A phenylalanine on a short helix of elongation factor P sits in a hydrophobic patch beside an exposed β-strand edge, and together they formed the site for a 92-residue minibinder. Nothing was assayed: all structures and effects on binding were predicted by a model.

Target sequence: MEPDTYSQLEVPRHLFGESLVYLQDDMKVTVQLYDERPMSVSIPNRVTCTVAEAAQALKGSGPTPYKKVLLDNGLTVQVPAHIFAGDKIIVSTSDNSYVGRA

Starting binder: SEAEAIYLRRVEEQARKIREELKRRLPKDKLKYIDVIVQIVKIIAKAMGKYAKGSMTVTIIFQMPGLELEITLRLDEKGNLFYRMNVRELNN

Modelled complex:
Amino acid sequence: MEPDTYSQLEVPRHLFGESLVYLQDDMKVTVQLYDERPMSVSIPNRVTCTVAEAAQALKGSGPTPYKKVLLDNGLTVQVPAHIFAGDKIIVSTSDNSYVGRA
Amino acid sequence: SEAEAIYLRRVEEQARKIREELKRRLPKDKLKYIDVIVQIVKIIAKAMGKYAKGSMTVTIIFQMPGLELEITLRLDEKGNLFYRMNVRELNN
Repeated sequence: MEPDTYSQLEVPRHLFGESLVYLQDDMKVTVQLYDERPMSVSIPNRVTCTVAEAAQALKGSGPTPYKKVLLDNGLTVQVPAHIFAGDKIIVSTSDNSYVGRA
Repeated sequence: SEAEAIYLRRVEEQARKIREELKRRLPKDKLKYIDVIVQIVKIIAKAMGKYAKGSMTVTIIFQMPGLELEITLRLDEKGNLFYRMNVRELNN
């Protein structure tokens, strides 16, 4: 039984950042290890995501060409106004940004 | 929730099996990596449970000096977690 203080159980979660939200079927994750420690974690730079919810209400204070939508993985991304629920979009995993329609 | 707790127990069970297999298959000078490998596998397996829509397969490629370890995790639609492991020594 490990003691309450687990020095090796707290892998730096900062190496993953928020990239785990992009996990999907057939994905490869590459981890480089040196001296018992992870040095880098890599996932694909672009992934196709599905929009779960588009912003239902348009903002009334000045139109904007972009709106926030919720992806089916829980991430919120700004997209052009013509993107709606059910649409597949390409997202850059490095900065969580809209790249284009899938 | 009960489903989440059941899944987390399955992750721990597979993590123990992976640890034992790593002890058998890794060269002696790579045994020092086992704890961090198991921690990363558990982190990814937990995320798979959160984000899977039905089933999901994720391949984790661990690169160490002179050796590459591949662990493939598969989560089925019933919430069962399976793994496969491949160890390759690098020729250099």

In the starting design, the binder's first strand paired with the target backbone from D25 to L33. Its second helix covered the phenylalanine, target F16, along with target V11, L20, V29, V31 and L33. All substitutions below were made in the binder, each on the running best.

## Mutant 1: Q63E

For the binder carrying Q63E, predicted association was on par with the starting design, which remained the running best. Like glutamine, glutamate at this strand position lay against target T30 and Q32, hydrogen-bonded to Q32 and paired with the backbone of V31 and L33. The added charge appeared to matter little.

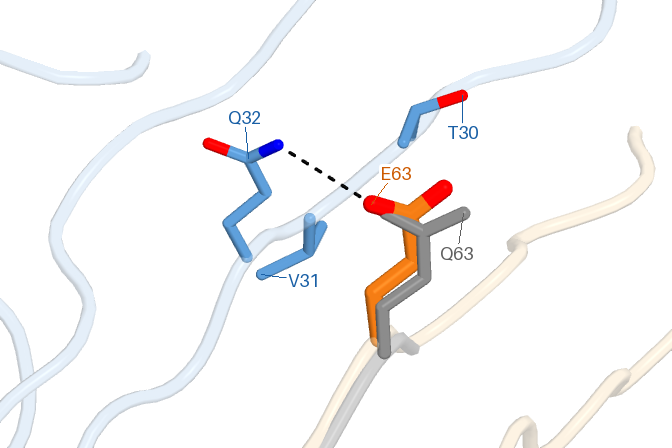
Q63E beside target T30, V31 and Q32, with the old side chain gray, the new one orange and target residues blue. Dashes in these pictures mark polar contacts in a single prediction; the discussion ignores those that don't recur across predictions.

## Mutant 2: V58Y

When V58Y was introduced, the modelled complex was weaker. Valine in the strand had touched target L23; tyrosine also reached M27 and V29, but binder Q39 lost hydrogen bonds to target L9 and V11. The bulky ring may have disturbed how the neighboring helix sat.

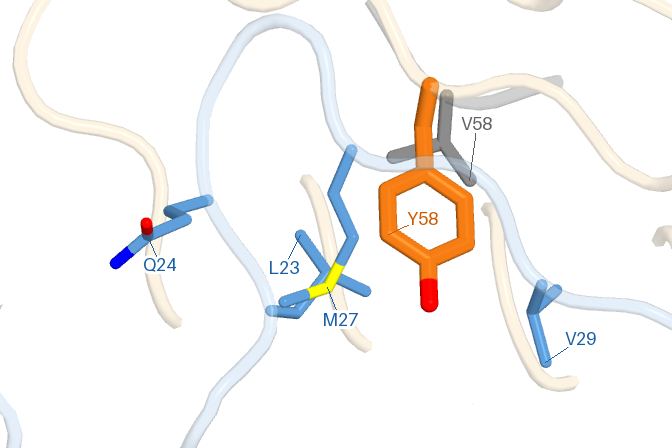
V58Y with target L23, M27 and V29.

## Mutant 3: P65L

With P65L swapped in, the design was expected to bind much like the running best. This loop proline had only grazed target L33 and Y34, and leucine made no lasting contact. Binder Y33 came away from target Y34 at no evident cost.

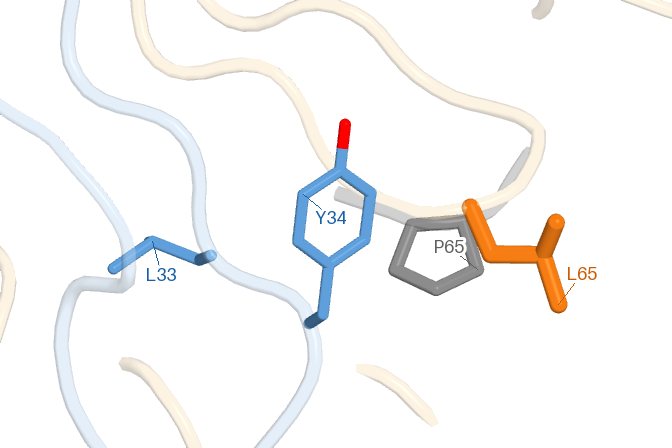
P65L near target L33 and Y34.

## Mutant 4: Q39I and I44M

For the binder carrying Q39I and I44M, computed association was level with the running best. In the second helix, I39 traded glutamine's hydrogen bonds to the target backbone for packing against L9 and P12. M44 kept target F16 and V29 and added L20 and L23. Gains and losses may have cancelled, though neither substitution was tried alone.

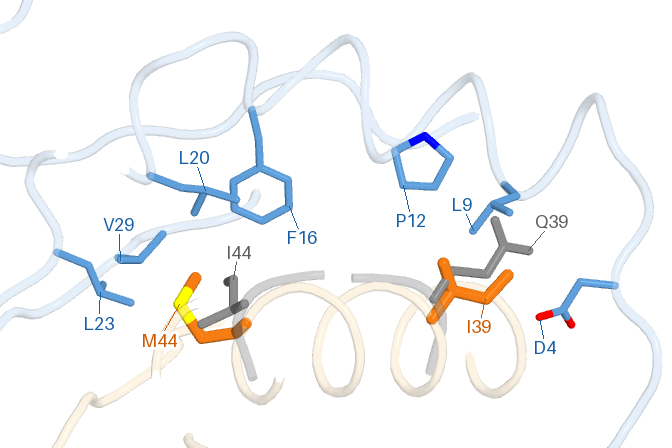
Q39I and I44M with target L9, P12, F16, L20, L23 and V29.

## Mutant 5: I43W

Introducing I43W left the predicted complex about as tight as before. Isoleucine on the helix had touched target V11 and F16, whereas tryptophan spread across P12, R13, F16 and L20. Binder Q39 lost its hydrogen bonds to target L9 and V11, perhaps offsetting the wider coverage.

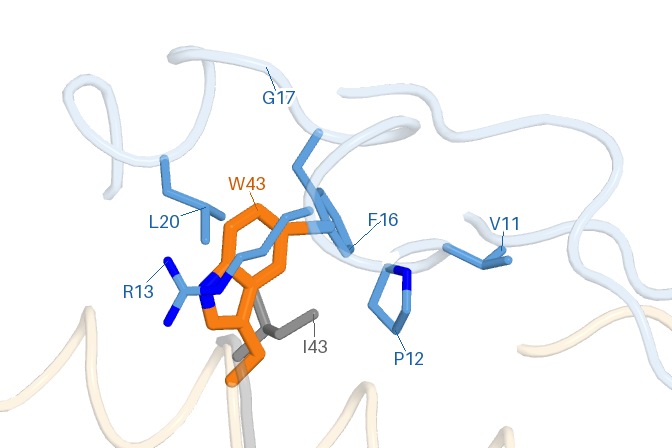
I43W with target V11, P12, R13, F16 and L20.

## Mutant 6: V36I and T59S

Swapping in V36I and T59S gave predicted binding similar to the running best. Helix residue V36 had rested on target L33 and P38, while isoleucine only brushed V11 and L33. S59 kept the strand's hydrogen bonds to target M27 and V29, which run between backbones and do not involve threonine's methyl group.

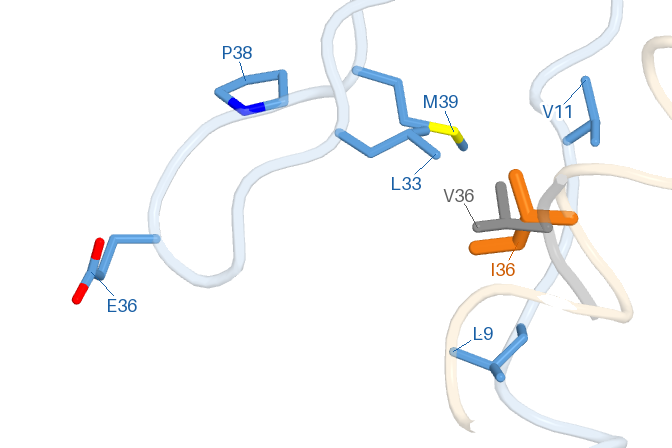
V36I near target V11, L33 and P38.

## Mutant 7: I43T and M64K

For the binder carrying I43T and M64K, association was predicted to be less favorable than for the running best. T43 kept target F16 but lost V11, lysine at strand position 64 gave up methionine's contact with target L33, and the binder shifted. Both substitutions made hydrophobic contact residues more polar, so either could have contributed.

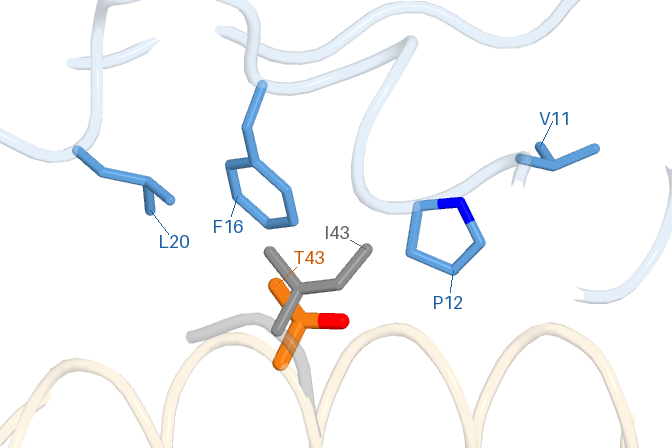
I43T with target V11, P12, F16 and L20.

## Mutant 8: Y51K

When Y51K was introduced, the modelled complex was tighter, and this mutant became the running best. Tyrosine, late in the second helix, had leaned on target L20 and V21. Lysine lay along V21 and L23 and hydrogen-bonded to the V21 backbone. It probably suited this spot because its aliphatic stem can cover hydrophobic side chains while its amine reaches a carbonyl.

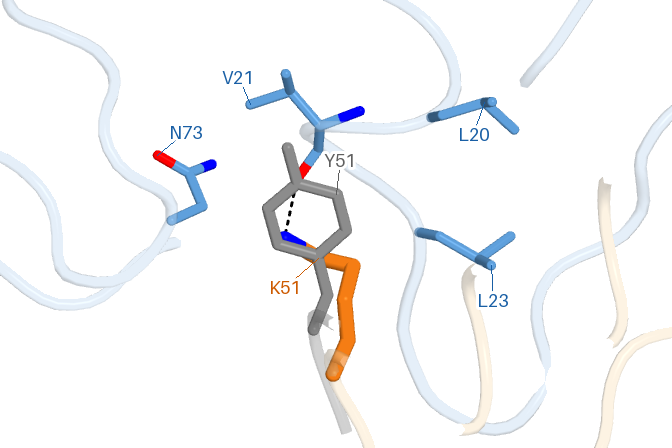
Y51K with target L20, V21, L23 and N73.

## Mutant 9: Q39M and P65A

With Q39M and P65A swapped in, the design ended up a weaker predicted binder. Glutamine had touched target E10 and hydrogen-bonded to V11, but methionine touched only L9. Alanine lost proline's contact with target Y34, and binder Y33 let go of target Y34 and D35. The cost could not be assigned to either substitution alone.

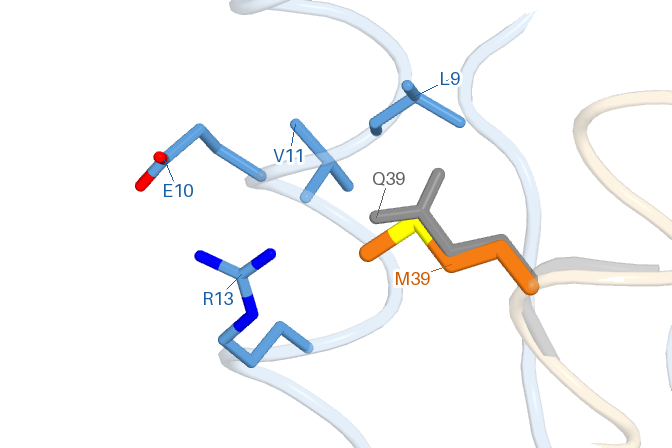
Q39M near target L9, E10 and V11.

## Mutant 10: Q39H and V58I

For the binder carrying Q39H and V58I, modelled association was on par with the running best. Histidine lost glutamine's contacts with target E10 and V11, while I58 kept target L23 and added M27. Isoleucine shares valine's strand-favoring β-branch, which may explain why it was tolerated.

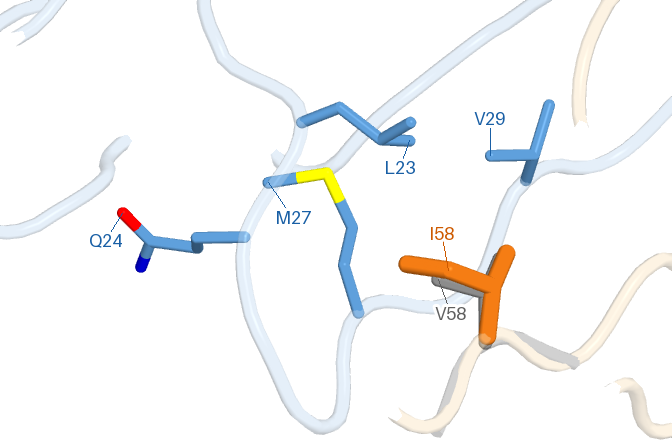
V58I with target L23, M27 and V29.

## Mutant 11: Q39K and I44M

When Q39K and I44M were introduced, the predicted complex was far weaker. The binder shifted: position 39 moved from target E10 and V11 to F16, position 44 left F16 and V29, and binder K32 and Y33 lost contacts with target Y34 to E36. I44M had been tolerated alongside Q39I, so suspicion fell on the lysine, possibly repelled by target R13, but its effect was not isolated.

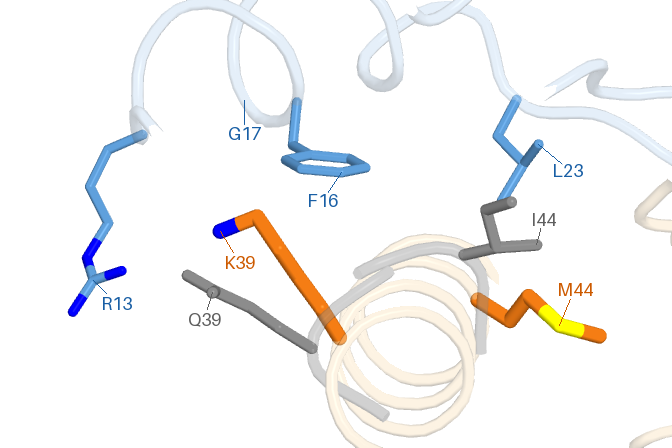
Q39K and I44M near target R13, F16 and L23, with the old binder laid onto the new pose.

## Mutant 12: Q63S

Swapping in Q63S left a design expected to bind like the running best. Serine kept the backbone pairing with target V31 and L33 and still touched Q32, but lost the T30 contact and the hydrogen bond to Q32. The backbone therefore seemed to do most of the work here.

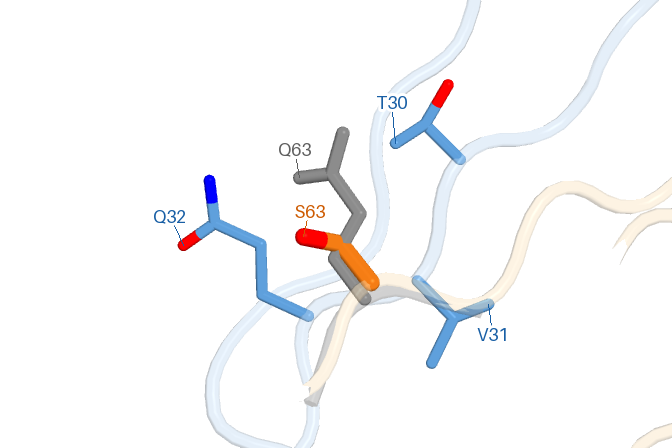
Q63S beside target T30, V31 and Q32.

## Mutant 13: V58T

For the binder carrying V58T, computed association roughly matched the running best. Threonine rested on target L23 just as valine had. The two have nearly the same branched outline, suggesting that shape mattered more than strict hydrophobicity.

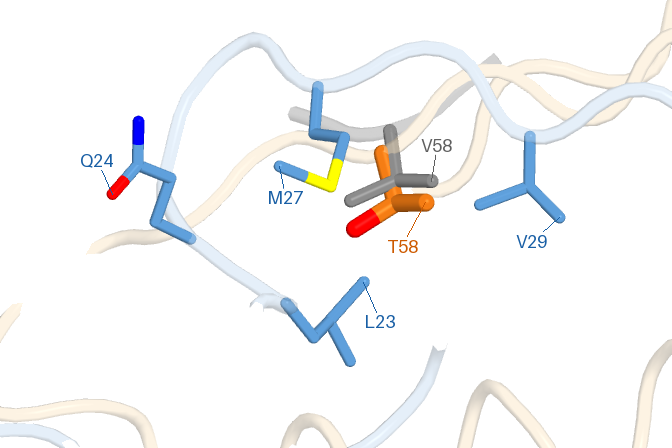
V58T with target L23, Q24, M27 and V29.

## Mutant 14: M64K

When M64K was introduced alone, the modelled complex was far weaker. Lysine again failed to replace methionine against target L33, and the binder shifted, with its V36 leaving target L33 and its K32 and Y33 leaving target E36. Methionine probably completed a hydrophobic cluster in which a charge would be costly to bury.

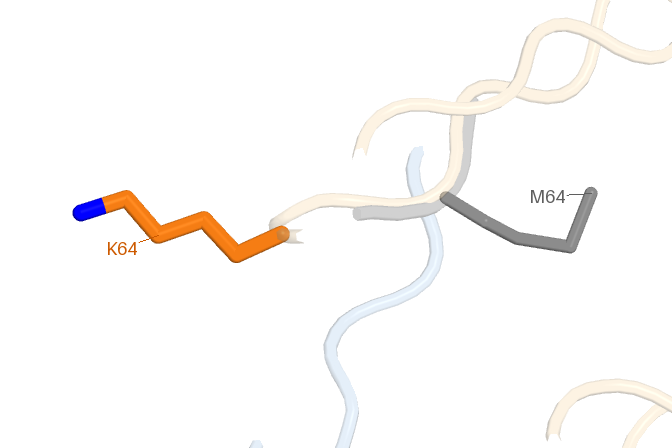
M64K with the old binder laid onto the new pose and no target residue near enough to be drawn.

## Mutant 15: I60T

Swapping in I60T produced a weaker predicted binder. Both side chains only skimmed target V29 and V31, so direct contacts did not explain the result. Binder I40 and I43 both lost target V11, hinting that this strand isoleucine helped to position the helix.

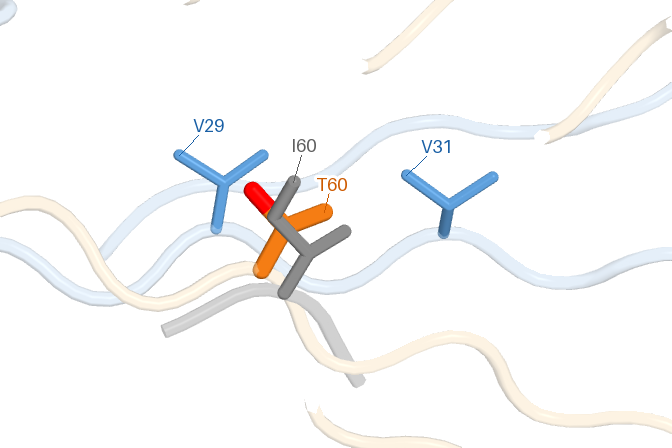
I60T near target V29 and V31.

## Mutant 16: M56P

For the binder carrying M56P, predicted association was disfavored relative to the running best. Methionine had lain against target Q24 and D25, whereas proline scarcely reached D25. Besides losing that packing, proline restricts the backbone and may have strained the start of the strand.

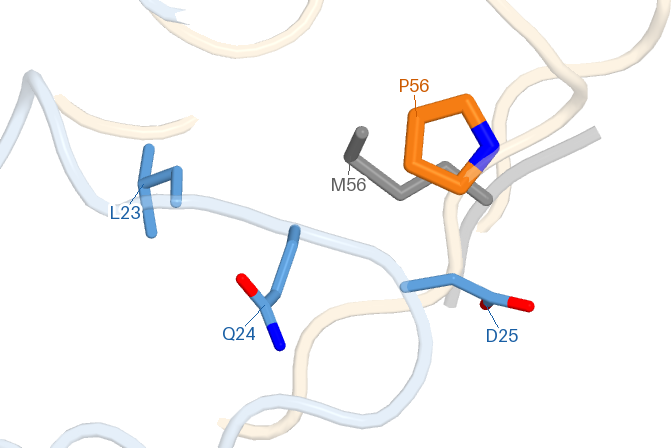
M56P with target L23, Q24 and D25.

## Mutant 17: I44F and Q63E

When I44F and Q63E were introduced, the computed complex was tighter, and both joined Y51K in the running best. F44 kept isoleucine's contacts with target F16 and V29 and added S19, L20 and L23, while binder K51 gained a hydrogen bond to the target L20 backbone. E63 reproduced glutamine's contacts and had been neutral earlier. The ring filling the hydrophobic patch was thus the likelier cause, although I44F was never tried alone.

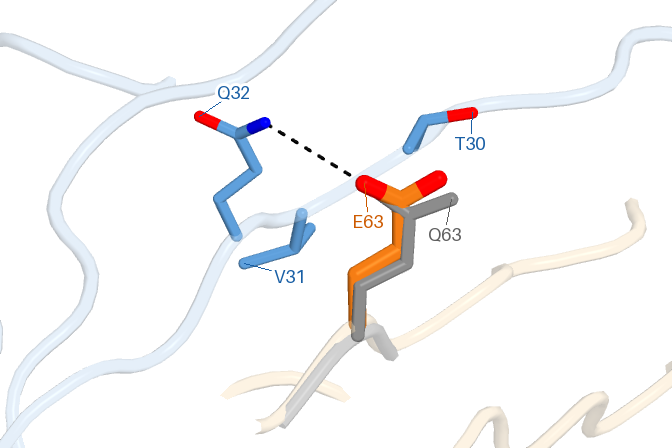
Q63E beside target T30, V31 and Q32.

## Mutant 18: R24K and Q39E

With R24K and Q39E swapped in, predicted binding stayed close to the running best. Position 24, in the first helix, had no stable target contact with either side chain. E39 lost glutamine's remaining contact, with target V11, which apparently contributed little.

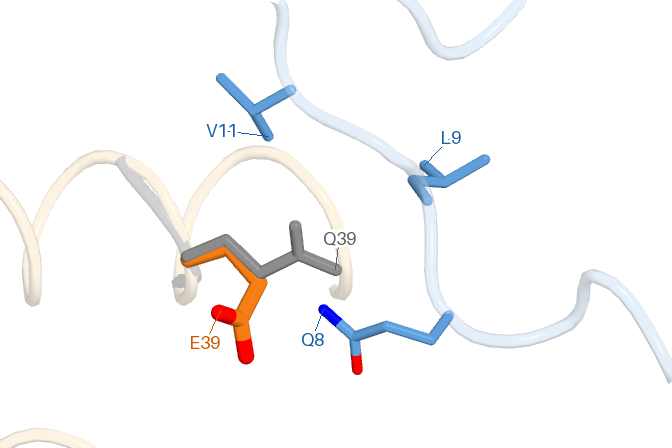
Q39E near target Q8, L9 and V11.

## Mutant 19: V58L

For the binder carrying V58L, modelled association was less favorable than for the running best. Leucine kept target L23 and added M27, but binder K51 lost its contact with target L23 and its hydrogen bond to L20. Isoleucine had also reached M27 without evident penalty, so the problem may have been that leucine, like tyrosine, lacks a β-branch.

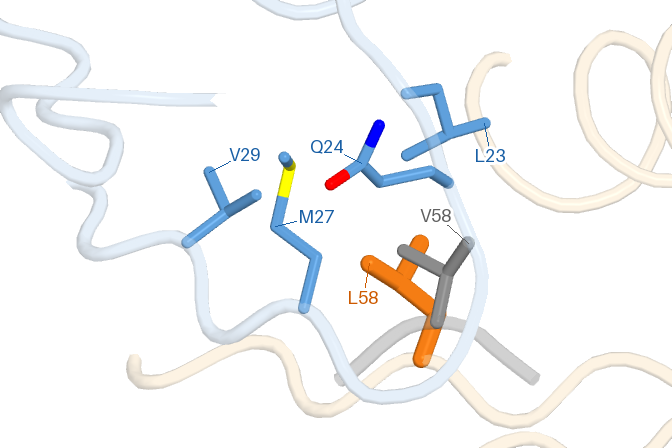
V58L with target L23, Q24, M27 and V29.

## The final design

The best design overall was mutant 17, carrying I44F, Y51K and Q63E. It was predicted to bind far better than the start, and its interface was modelled with confidence.

Final binder: SEAEAIYLRRVEEQARKIREELKRRLPKDKLKYIDVIVQIVKIFAKAMGKKAKGSMTVTIIFEMPGLELEITLRLDEKGNLFYRMNVRELNN

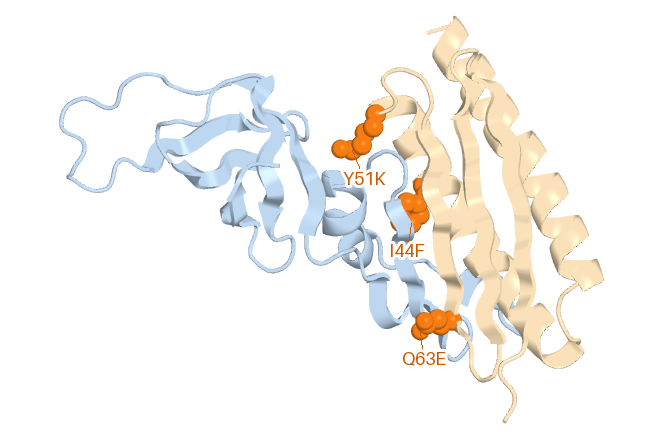
The final complex, with the target pale blue, the binder pale orange and the side chains from I44F, Y51K and Q63E as orange spheres.

The predictions favored a binder that paired with the target's strand edge through the backbone of positions 57, 59, 61 and 63, with some freedom of side chain at 59 and 63. Alongside that strand, they favored hydrophobic helix residues at 40 and 43, phenylalanine at 44 among target F16, L20, L23 and V29, and lysine at 51 reaching the backbone of target L20 and V21. Target L33 was best kept in a hydrophobic cluster of binder Y33, V36, I37, F62 and M64. Binder position 58 suited a β-branched residue, and M56 and I60 were worth keeping.

The predictions argued most clearly against lysine at binder position 64, and also against proline at 56, tyrosine or leucine at 58 and threonine at 60. Position 39 accepted several residues in paired substitutions, but Q39M with P65A was unfavorable and Q39K with I44M strongly so. Touching more of the target did not by itself improve predicted binding, particularly when neighboring residues lost their hydrogen bonds.